Side-chain changes in a minibinder directed at a DUF4065 domain-containing protein

The target is a DUF4065 domain-containing protein from a Candidatus Acetothermia bacterium. Its site combines strands and loops, which display several aromatic side chains, with a neighboring helical region. The binder is a helical miniprotein of 66 residues. All structures and effects on binding described here are computed, and none has been tested by experiment.

Target sequence: MEDLDEEIVLYLLGRLKEAHPFTLSRLSLLLDLEQLKAHGHRVTSFKYVFMPFGFYIHGFPPFLESLANVKKVVVKDEEGRPIRGFFRITQQGNPELSPELRRDIDRVVEKAGQLGDQELNSLAIKRDEYQKLLDGSLPGWE

Starting binder sequence: MTKEELFVDALAEKFTSMNDKEREKFGEKNTPKILKVIKKENPDYSKKELMEKATELFDKMLKKYQ

The two are predicted to dock like this:
């Protein structure tokens, strides 16, 4: 994963304060869709993997755990078994992003940052550019 | 229910009891199976239509268990 990928996710977490990996992956994908539409290219190097219940990024958990000033929080059931994990920014940084890219991320957060997983999936799938981000990874297609 | 709905329903029921790690492995294992069932029942579906149907069906069935 690239340095720009880290800066984008750190900026997202700075805006959200905390987020589940599914939320981060969905917002990153929506950003890439907007960049494809507006500029003809994506901005992240993430490998998006399709699943009917939500997208994920290949290698995303270790990537998130490596981020500076980010803490993993694990929610557990009454028996102490992990149910859900999310990531929380612990110290606000200043990610190295162009002003234009910051505005583009801000738009994605404003439009989609409060949406649930199902709503985020629906937004992503409706986009014509969606296939370009998942190309060649869809098992059983052929 | 249709064949694809029955298949996805059984998977959605199991999914509700899983943690995040189990759900990732479940998805890697079962996404190809879901897509194959849908493709078999809808041979003319494009790649986009296939993914849209899979998401729609899983969302539909998952709501039954929430």
């Amino acid at each position: 994963m690239e340095d720009l990928d880290e800066e984008i996710v750190l900026y997202l977490l700075g805006r959200l304060k905390e987020a589940h990996p599914f939320t981060l992956s969905r917002l990153s994908l929506l950003l890439d869709l907007e960049q494809l539409k507006a500029h003809g290219h994506r901005v992240t190097s993430f490998k998006y993997v399709f699943m009917p219940f939500g997208f994920y990024i290949h290698g995303f958990p270790p990537f998130l755990e490596s981020l500076a000033n980010v803490k993993k929080v694990v929610v557990k059931d009454e028996e102490g078994r992990p149910i859900r994990g999310f990531f929380r920014i612990t110290q606000q940084g200043n990610p190295e992003l162009s002003p234009e890219l910051r505005r583009d991320i801000d738009r994605v957060v404003e439009k989609a940052g409060q949406l649930g997983d199902q709503e985020l999936n629906s937004l992503a799938i409706k986009r014509d550019e969606y296939q370009k981000l998942l190309d060649g990874s869809l098992p059983g297609w052929e | 229910m249709t064949k694809e709905e029955l298949f996805v329903d059984a998977l959605a029921e199991k999914f509700t009891s899983m943690n995040d790690k189990e759900r990732e492995k479940f998805g890697e294992k079962n996404t190809p199976k879901i897509l194959k069932v849908i493709k078999k029942e809808n041979p003319d579906y494009s790649k986009k239509e296939l993914m849209e149907k899979a998401t729609e069906l899983f969302d539909k069935m998952l709501k039954k268990y929430q």

The starting design meets the site mainly through its second and third helices. Each variant is made from the running best, initially the starting design, and is compared with it. All changes are in the binder.

The first variant is Lys47Arg, in helix 3, where the lysine lies against target Leu138 and Trp141. Predicted affinity is essentially unchanged. The arginine keeps the contact with Leu138 but not with Trp141. One long, positive side chain apparently serves about as well as the other, and the starting design remains the running best.

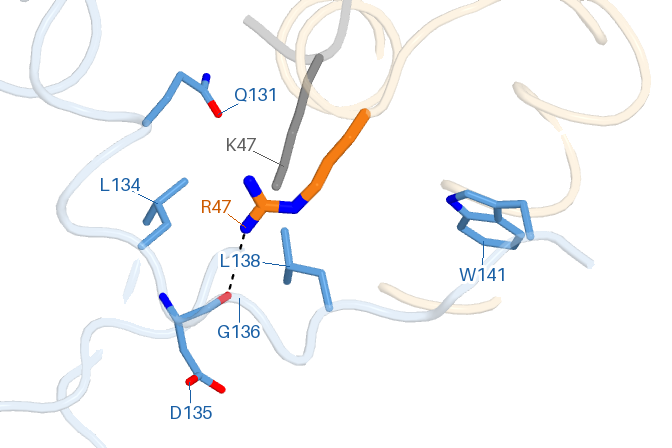
Lys47Arg near target Leu134, Leu138 and Trp141, with the old side chain in gray, the new one in orange and target residues in blue. Each close-up shows one of several predicted models, with close polar atoms joined by dashes; the discussion ignores those that don't recur across predictions.

Met51Gln + Thr55Leu alters adjacent turns of helix 3. The methionine packs among target Phe50, Tyr130, Gln131, Leu134 and Leu138, and the threonine rests on target Ile125. This variant is predicted to bind much more tightly and becomes the running best. Gln51 still packs on Phe50 and Tyr130 and adds a hydrogen bond to Tyr130, while Leu55 reaches target Phe50, Pro52 and Asn121 as well as Ile125. Some contacts with the target's C-terminal tail are lost. Leucine plausibly fills a largely nonpolar patch better than threonine, and the glutamine amide finds a polar partner, but the gain cannot be apportioned between the two changes.

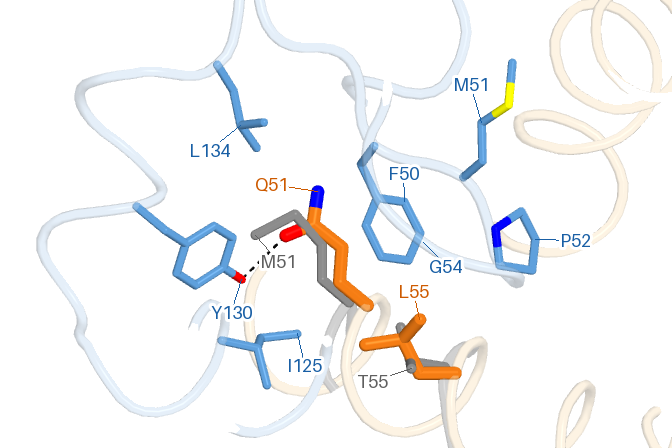
Met51Gln + Thr55Leu with target Phe50, Pro52, Ile125 and Tyr130.

In Lys47Met + Gln51Val, the lysine being replaced touches target Trp141, and the glutamine is the one bonded to target Tyr130. Predicted affinity is lower, and the pair is dropped. Met47 contacts target Gln131, Leu138 and Trp141, and Val51 contacts target Phe50, Tyr130 and Leu138, but valine cannot form the hydrogen bond. That loss may outweigh the added nonpolar contact, although removing the charge at position 47 could also matter.

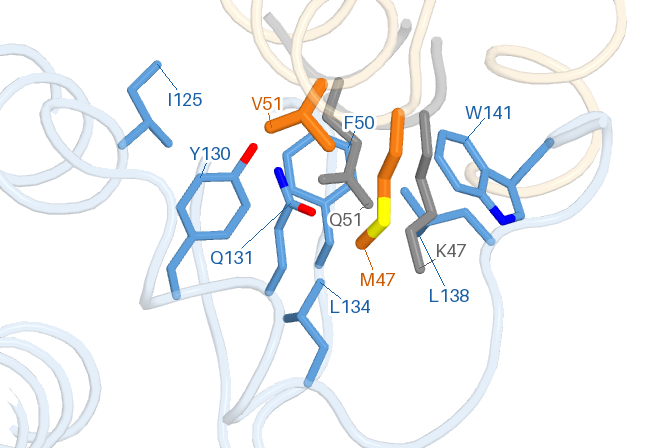
Lys47Met + Gln51Val with target Phe50, Tyr130, Leu138 and Trp141.

Leu35His + Lys48Ala replaces a helix 2 leucine that grazes target Phe50 and Gly140, and a helix 3 lysine that forms a salt bridge with target Asp128 and leans on target Tyr130. The variant underperforms badly in silico and is discarded. No reliable binding pose emerges, so its contacts cannot be described. Alanine cannot make a salt bridge and histidine is more polar than leucine, and either could be responsible.

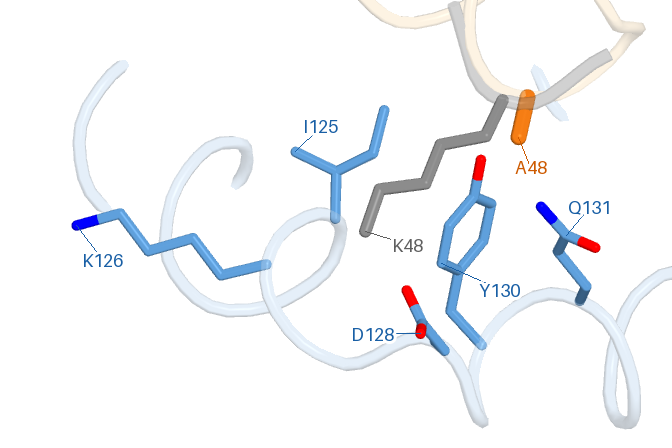
Lys48Ala, with the variant laid onto the earlier design's pose, near target Asp128, Tyr130 and Gln131.

Leu35Ile changes the same leucine alone, again starting from its light contact with target Phe50 and Gly140. The variant performs about equally in silico, and leucine stays. Isoleucine just brushes Phe50, and its similar size and nonpolar character probably leave this part of the interface much as it was.

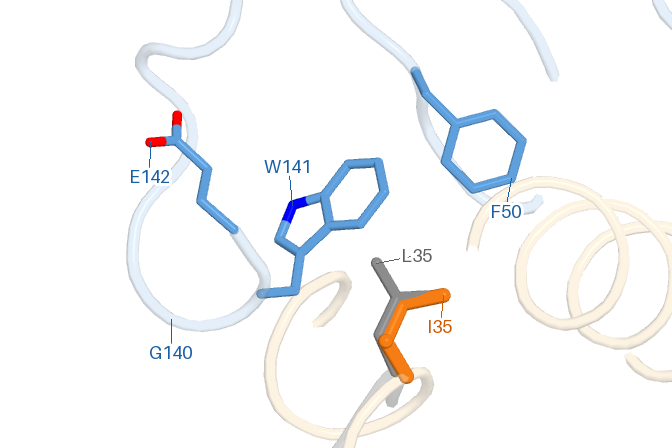
Leu35Ile with target Phe50, Gly140 and Trp141.

Glu28Lys + Pro32Ile modifies helix 2, where the glutamate makes only marginal contact with target Met51 and Pro139 and the proline sits against target Gly140. Predicted affinity is far lower, and neither change is kept. The binder adopts a different pose, in which Lys28 packs on target Pro52 and hydrogen-bonds to the backbone of target Leu134, while Ile32 has no stable partner. Reversing a charge or removing a proline that may shape the helix could each disturb the original fit.

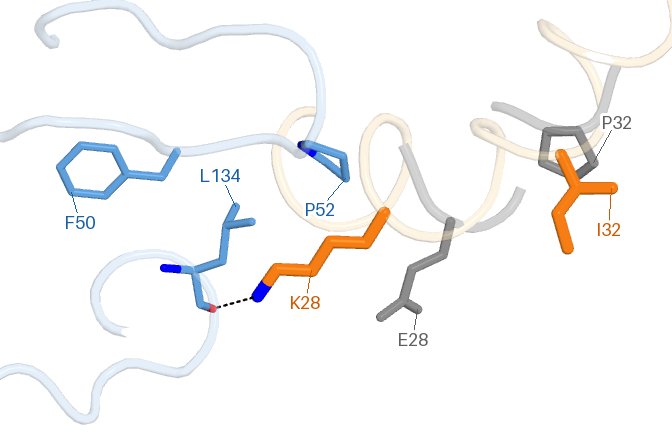
Glu28Lys + Pro32Ile, with the old binder laid onto the new pose, near target Phe50, Pro52 and Leu134.

Glu24Arg reverses a charge earlier in helix 2, where the glutamate lies against target Tyr56. The variant is predicted to bind more tightly and becomes the running best. Arginine retains the Tyr56 contact and extends to target Pro61. Its greater reach and flat guanidinium group likely suit these ring-shaped side chains, and positive charge may also be welcome on a target that is acidic overall.

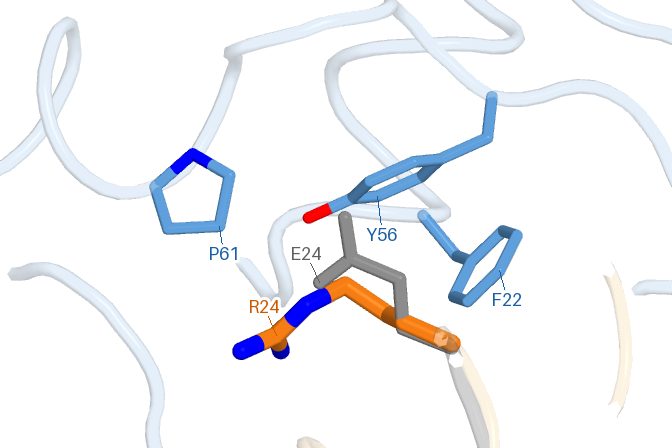
Glu24Arg with target Phe22, Tyr56 and Pro61.

Ile34Phe puts an aromatic ring in place of a helix 2 residue that packs on target Pro52. Predicted binding is much weaker, so isoleucine is retained. The binder moves to another pose, and Phe34 makes no consistent contact with the target. The ring may fit less well than the compact isoleucine, either against Pro52 or within the binder itself.

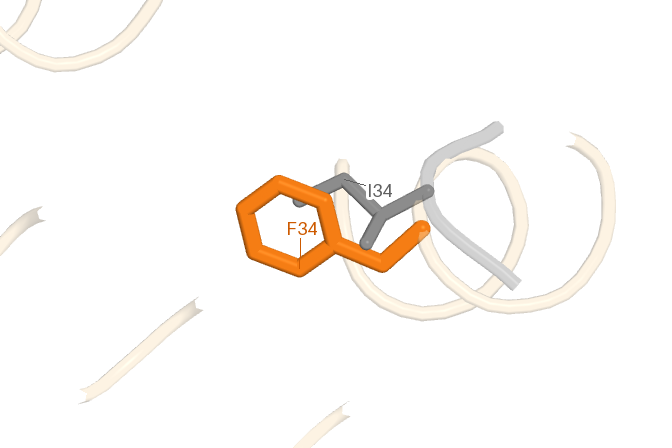
Ile34Phe, with the old binder laid onto the new pose and no target residue close enough to be drawn.

Arg24Glu + Leu55Thr restores two starting residues, removing the arginine on target Tyr56 and Pro61 and the leucine on target Phe50, Pro52, Asn121 and Ile125. This variant underperforms in silico and is set aside. Glu24 packs on and hydrogen-bonds to Tyr56 but misses Pro61, and Thr55 only skims the surface that leucine covered. Binder Ile34 and Glu52 also lose their contacts with target Pro52 and Ile125, respectively. The looser packing argues for leucine, but undoing the favorable change at position 24 could itself account for the decline.

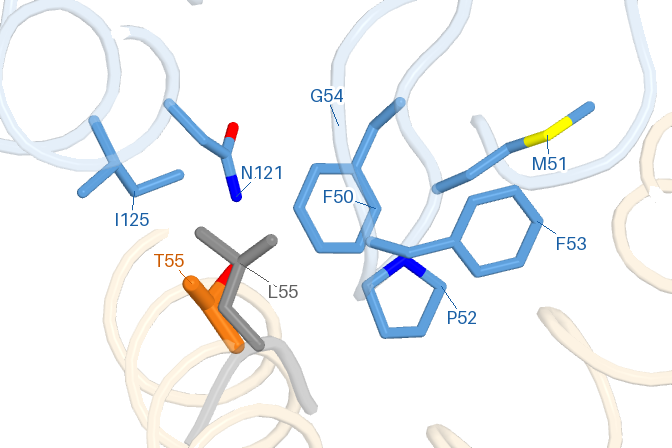
Leu55Thr with target Phe50, Pro52, Asn121 and Ile125.

Ile34Tyr + Leu55Met changes two residues that both touch target Pro52, with the leucine also covering target Phe50, Asn121 and Ile125. The variant is predicted to bind more weakly and is not carried forward. Tyr34 stays on Pro52, and Met55 keeps the leucine's partners and adds target Phe55, while binder Phe26 loses contact with target Phe53. A ring can thus be accommodated at position 34, though perhaps at a cost, as the phenylalanine result suggests. The more flexible methionine may also contribute.

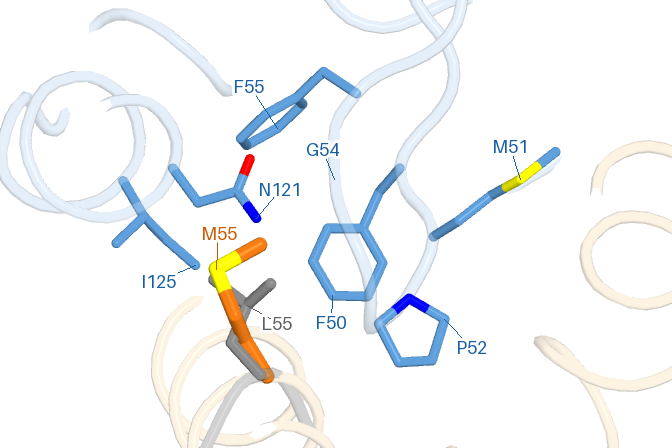
Leu55Met with target Phe50, Pro52, Phe55, Asn121 and Ile125.

Gly27Ala adds a methyl group to helix 2 at a point that lightly touches target Met51 and Phe53. Predicted affinity falls sharply, and glycine is kept. Alanine packs on both residues, and Phe53 gains contact with binder Leu55 while losing it with binder Phe26. Although alanine usually stabilizes helices, the target probably comes so close here that even a methyl group disturbs the fit.

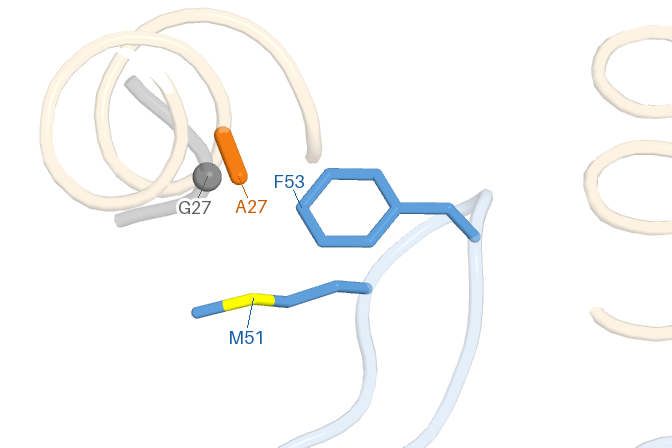
Gly27Ala with target Met51 and Phe53.

Gln51Phe replaces the helix 3 amide that packs on target Phe50 and Tyr130 and hydrogen-bonds to the latter. The variant is predicted to bind far more weakly and is rejected. The ring touches target Phe50, Tyr130, Leu134 and Trp141, but the hydrogen bond is gone. Together with the valine and methionine results, this suggests that a polar partner for Tyr130 is worth more than wider nonpolar contact. The ring's bulk may add to the penalty.

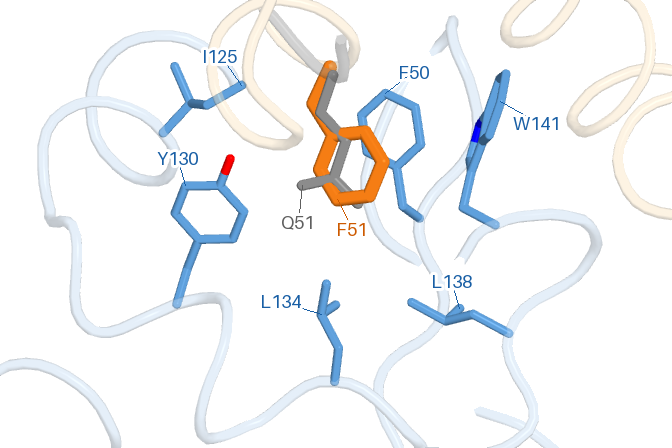
Gln51Phe with target Phe50, Tyr130, Leu134, Leu138 and Trp141.

Gly27Leu places a branched side chain at the glycine bordering target Met51 and Phe53. It underperforms by a wide margin in silico and is not adopted. The modeled complex has no dependable pose, consistent with there being too little room for a side chain at this position.

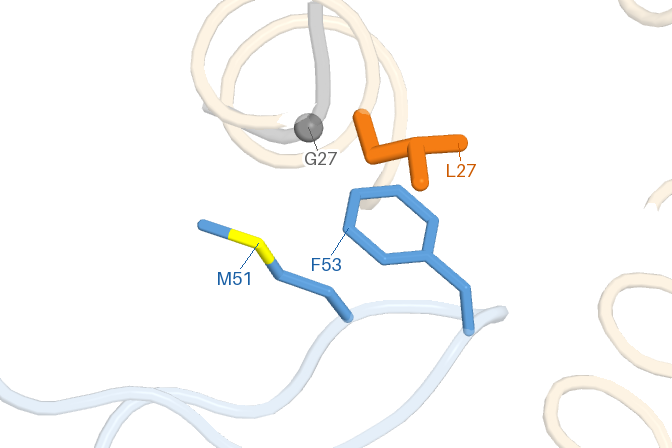
Gly27Leu, with the variant laid onto the earlier design's pose, near target Met51 and Phe53.

Glu13Lys reverses a charge in helix 1, at a residue with no persistent target contact. The variant outperforms the running best in silico and takes its place. Lys13 likewise stays off the target. Elsewhere, binder Lys48 gains contact with target Leu134, and binder Gln51 packs less on target Tyr130 while keeping its hydrogen bond. These contacts do not explain the improvement, which might reflect long-range attraction to the acidic target or an effect within the binder.

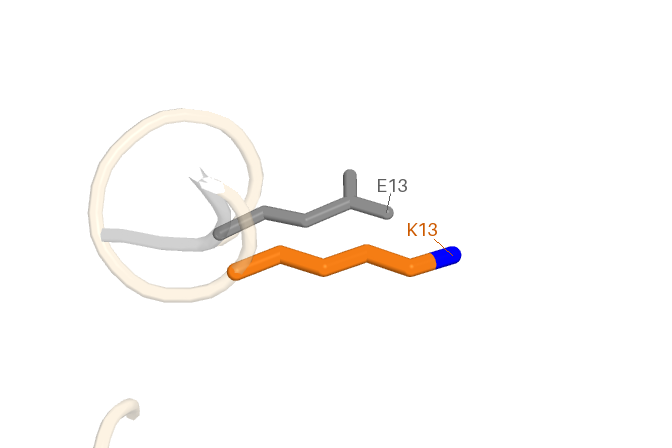
Glu13Lys, with no target residue close enough to be drawn.

Leu35Tyr enlarges a helix 2 residue that now packs on target Phe50. Predicted affinity is much lower, and leucine remains. Tyrosine keeps the Phe50 contact and reaches Gly140 and Trp141 in the target's tail. Since isoleucine is tolerated and the histidine-containing variant is not, this position seems to prefer an aliphatic side chain to a polar ring.

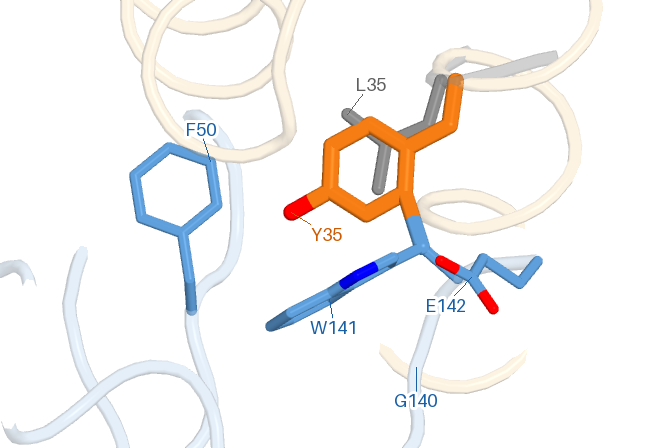
Leu35Tyr with target Phe50, Gly140 and Trp141.

Gln51Phe is also made in the design carrying Lys13, where the glutamine packs on target Phe50 and hydrogen-bonds to target Tyr130. The variant is predicted to bind much more weakly, leaving the running best unchanged. Phenylalanine again contacts target Phe50, Tyr130, Leu134 and Trp141, and binder Lys48 trades its Leu134 contact for a salt bridge with target Asp128. Neither gain appears to make up for replacing the hydrogen-bonding amide with a bulky ring.

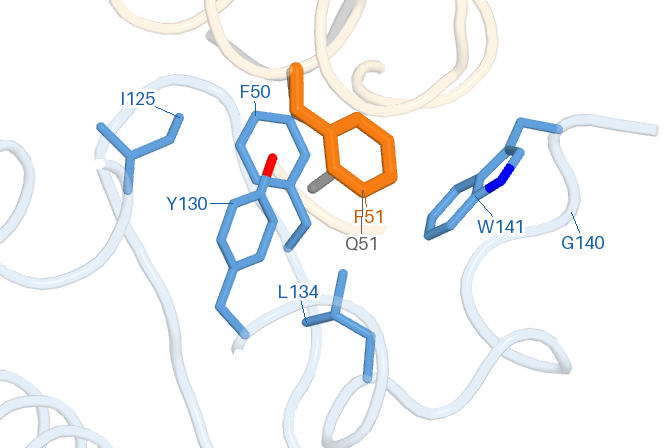
Gln51Phe in the Lys13 design, with target Phe50, Tyr130, Leu134 and Trp141.

The best design overall is Glu13Lys + Glu24Arg + Met51Gln + Thr55Leu. It has a confidently modeled interface and is predicted to bind much more tightly than the starting design.

Final binder sequence: MTKEELFVDALAKKFTSMNDKERRKFGEKNTPKILKVIKKENPDYSKKELQEKALELFDKMLKKYQ

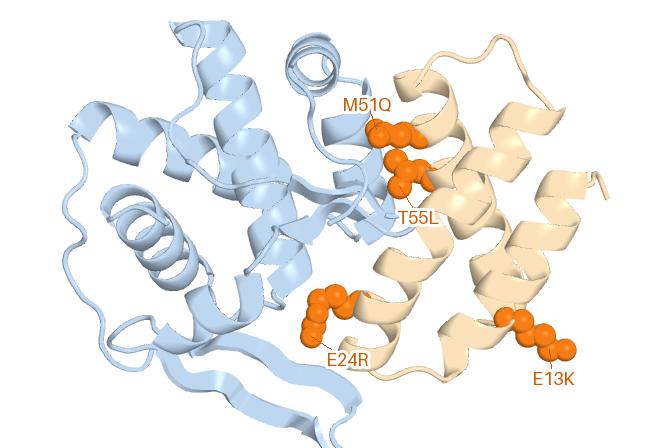
The final complex, with the target in pale blue, the binder in pale orange and the side chains that differ from the start as orange spheres.

For this target, the predictions favor nonpolar packing around its Phe50, Pro52, Phe53 and Ile125, supplied by binder Phe15, Thr31, Ile34, Leu35, Ala54, Leu55 and Phe58. They favor medium-sized aliphatic side chains at binder positions 34, 35 and 55, a hydrogen-bonding glutamine at 51 facing target Tyr130, and glycine at 27 beside target Met51 and Phe53. Arginine is preferred to glutamate at 24, over target Tyr56, and lysine to glutamate at 13, away from the interface, while lysine and arginine do equally well at 47. Binder Asn19 and Asp20 form hydrogen bonds with target His20 and the backbone of target residues 82 to 85, and binder Glu22 pairs with target Arg81, although these positions were never varied.

The predictions disfavor a side chain at binder position 27, aromatic rings at 34, 35 and 51, and giving up the hydrogen bond to target Tyr130. Evidence for keeping binder Glu28, Pro32 and Lys48 is less direct, since each was changed only as part of a pair. Extra contact alone is a poor guide, as several variants that touch more of the target are predicted to bind more weakly.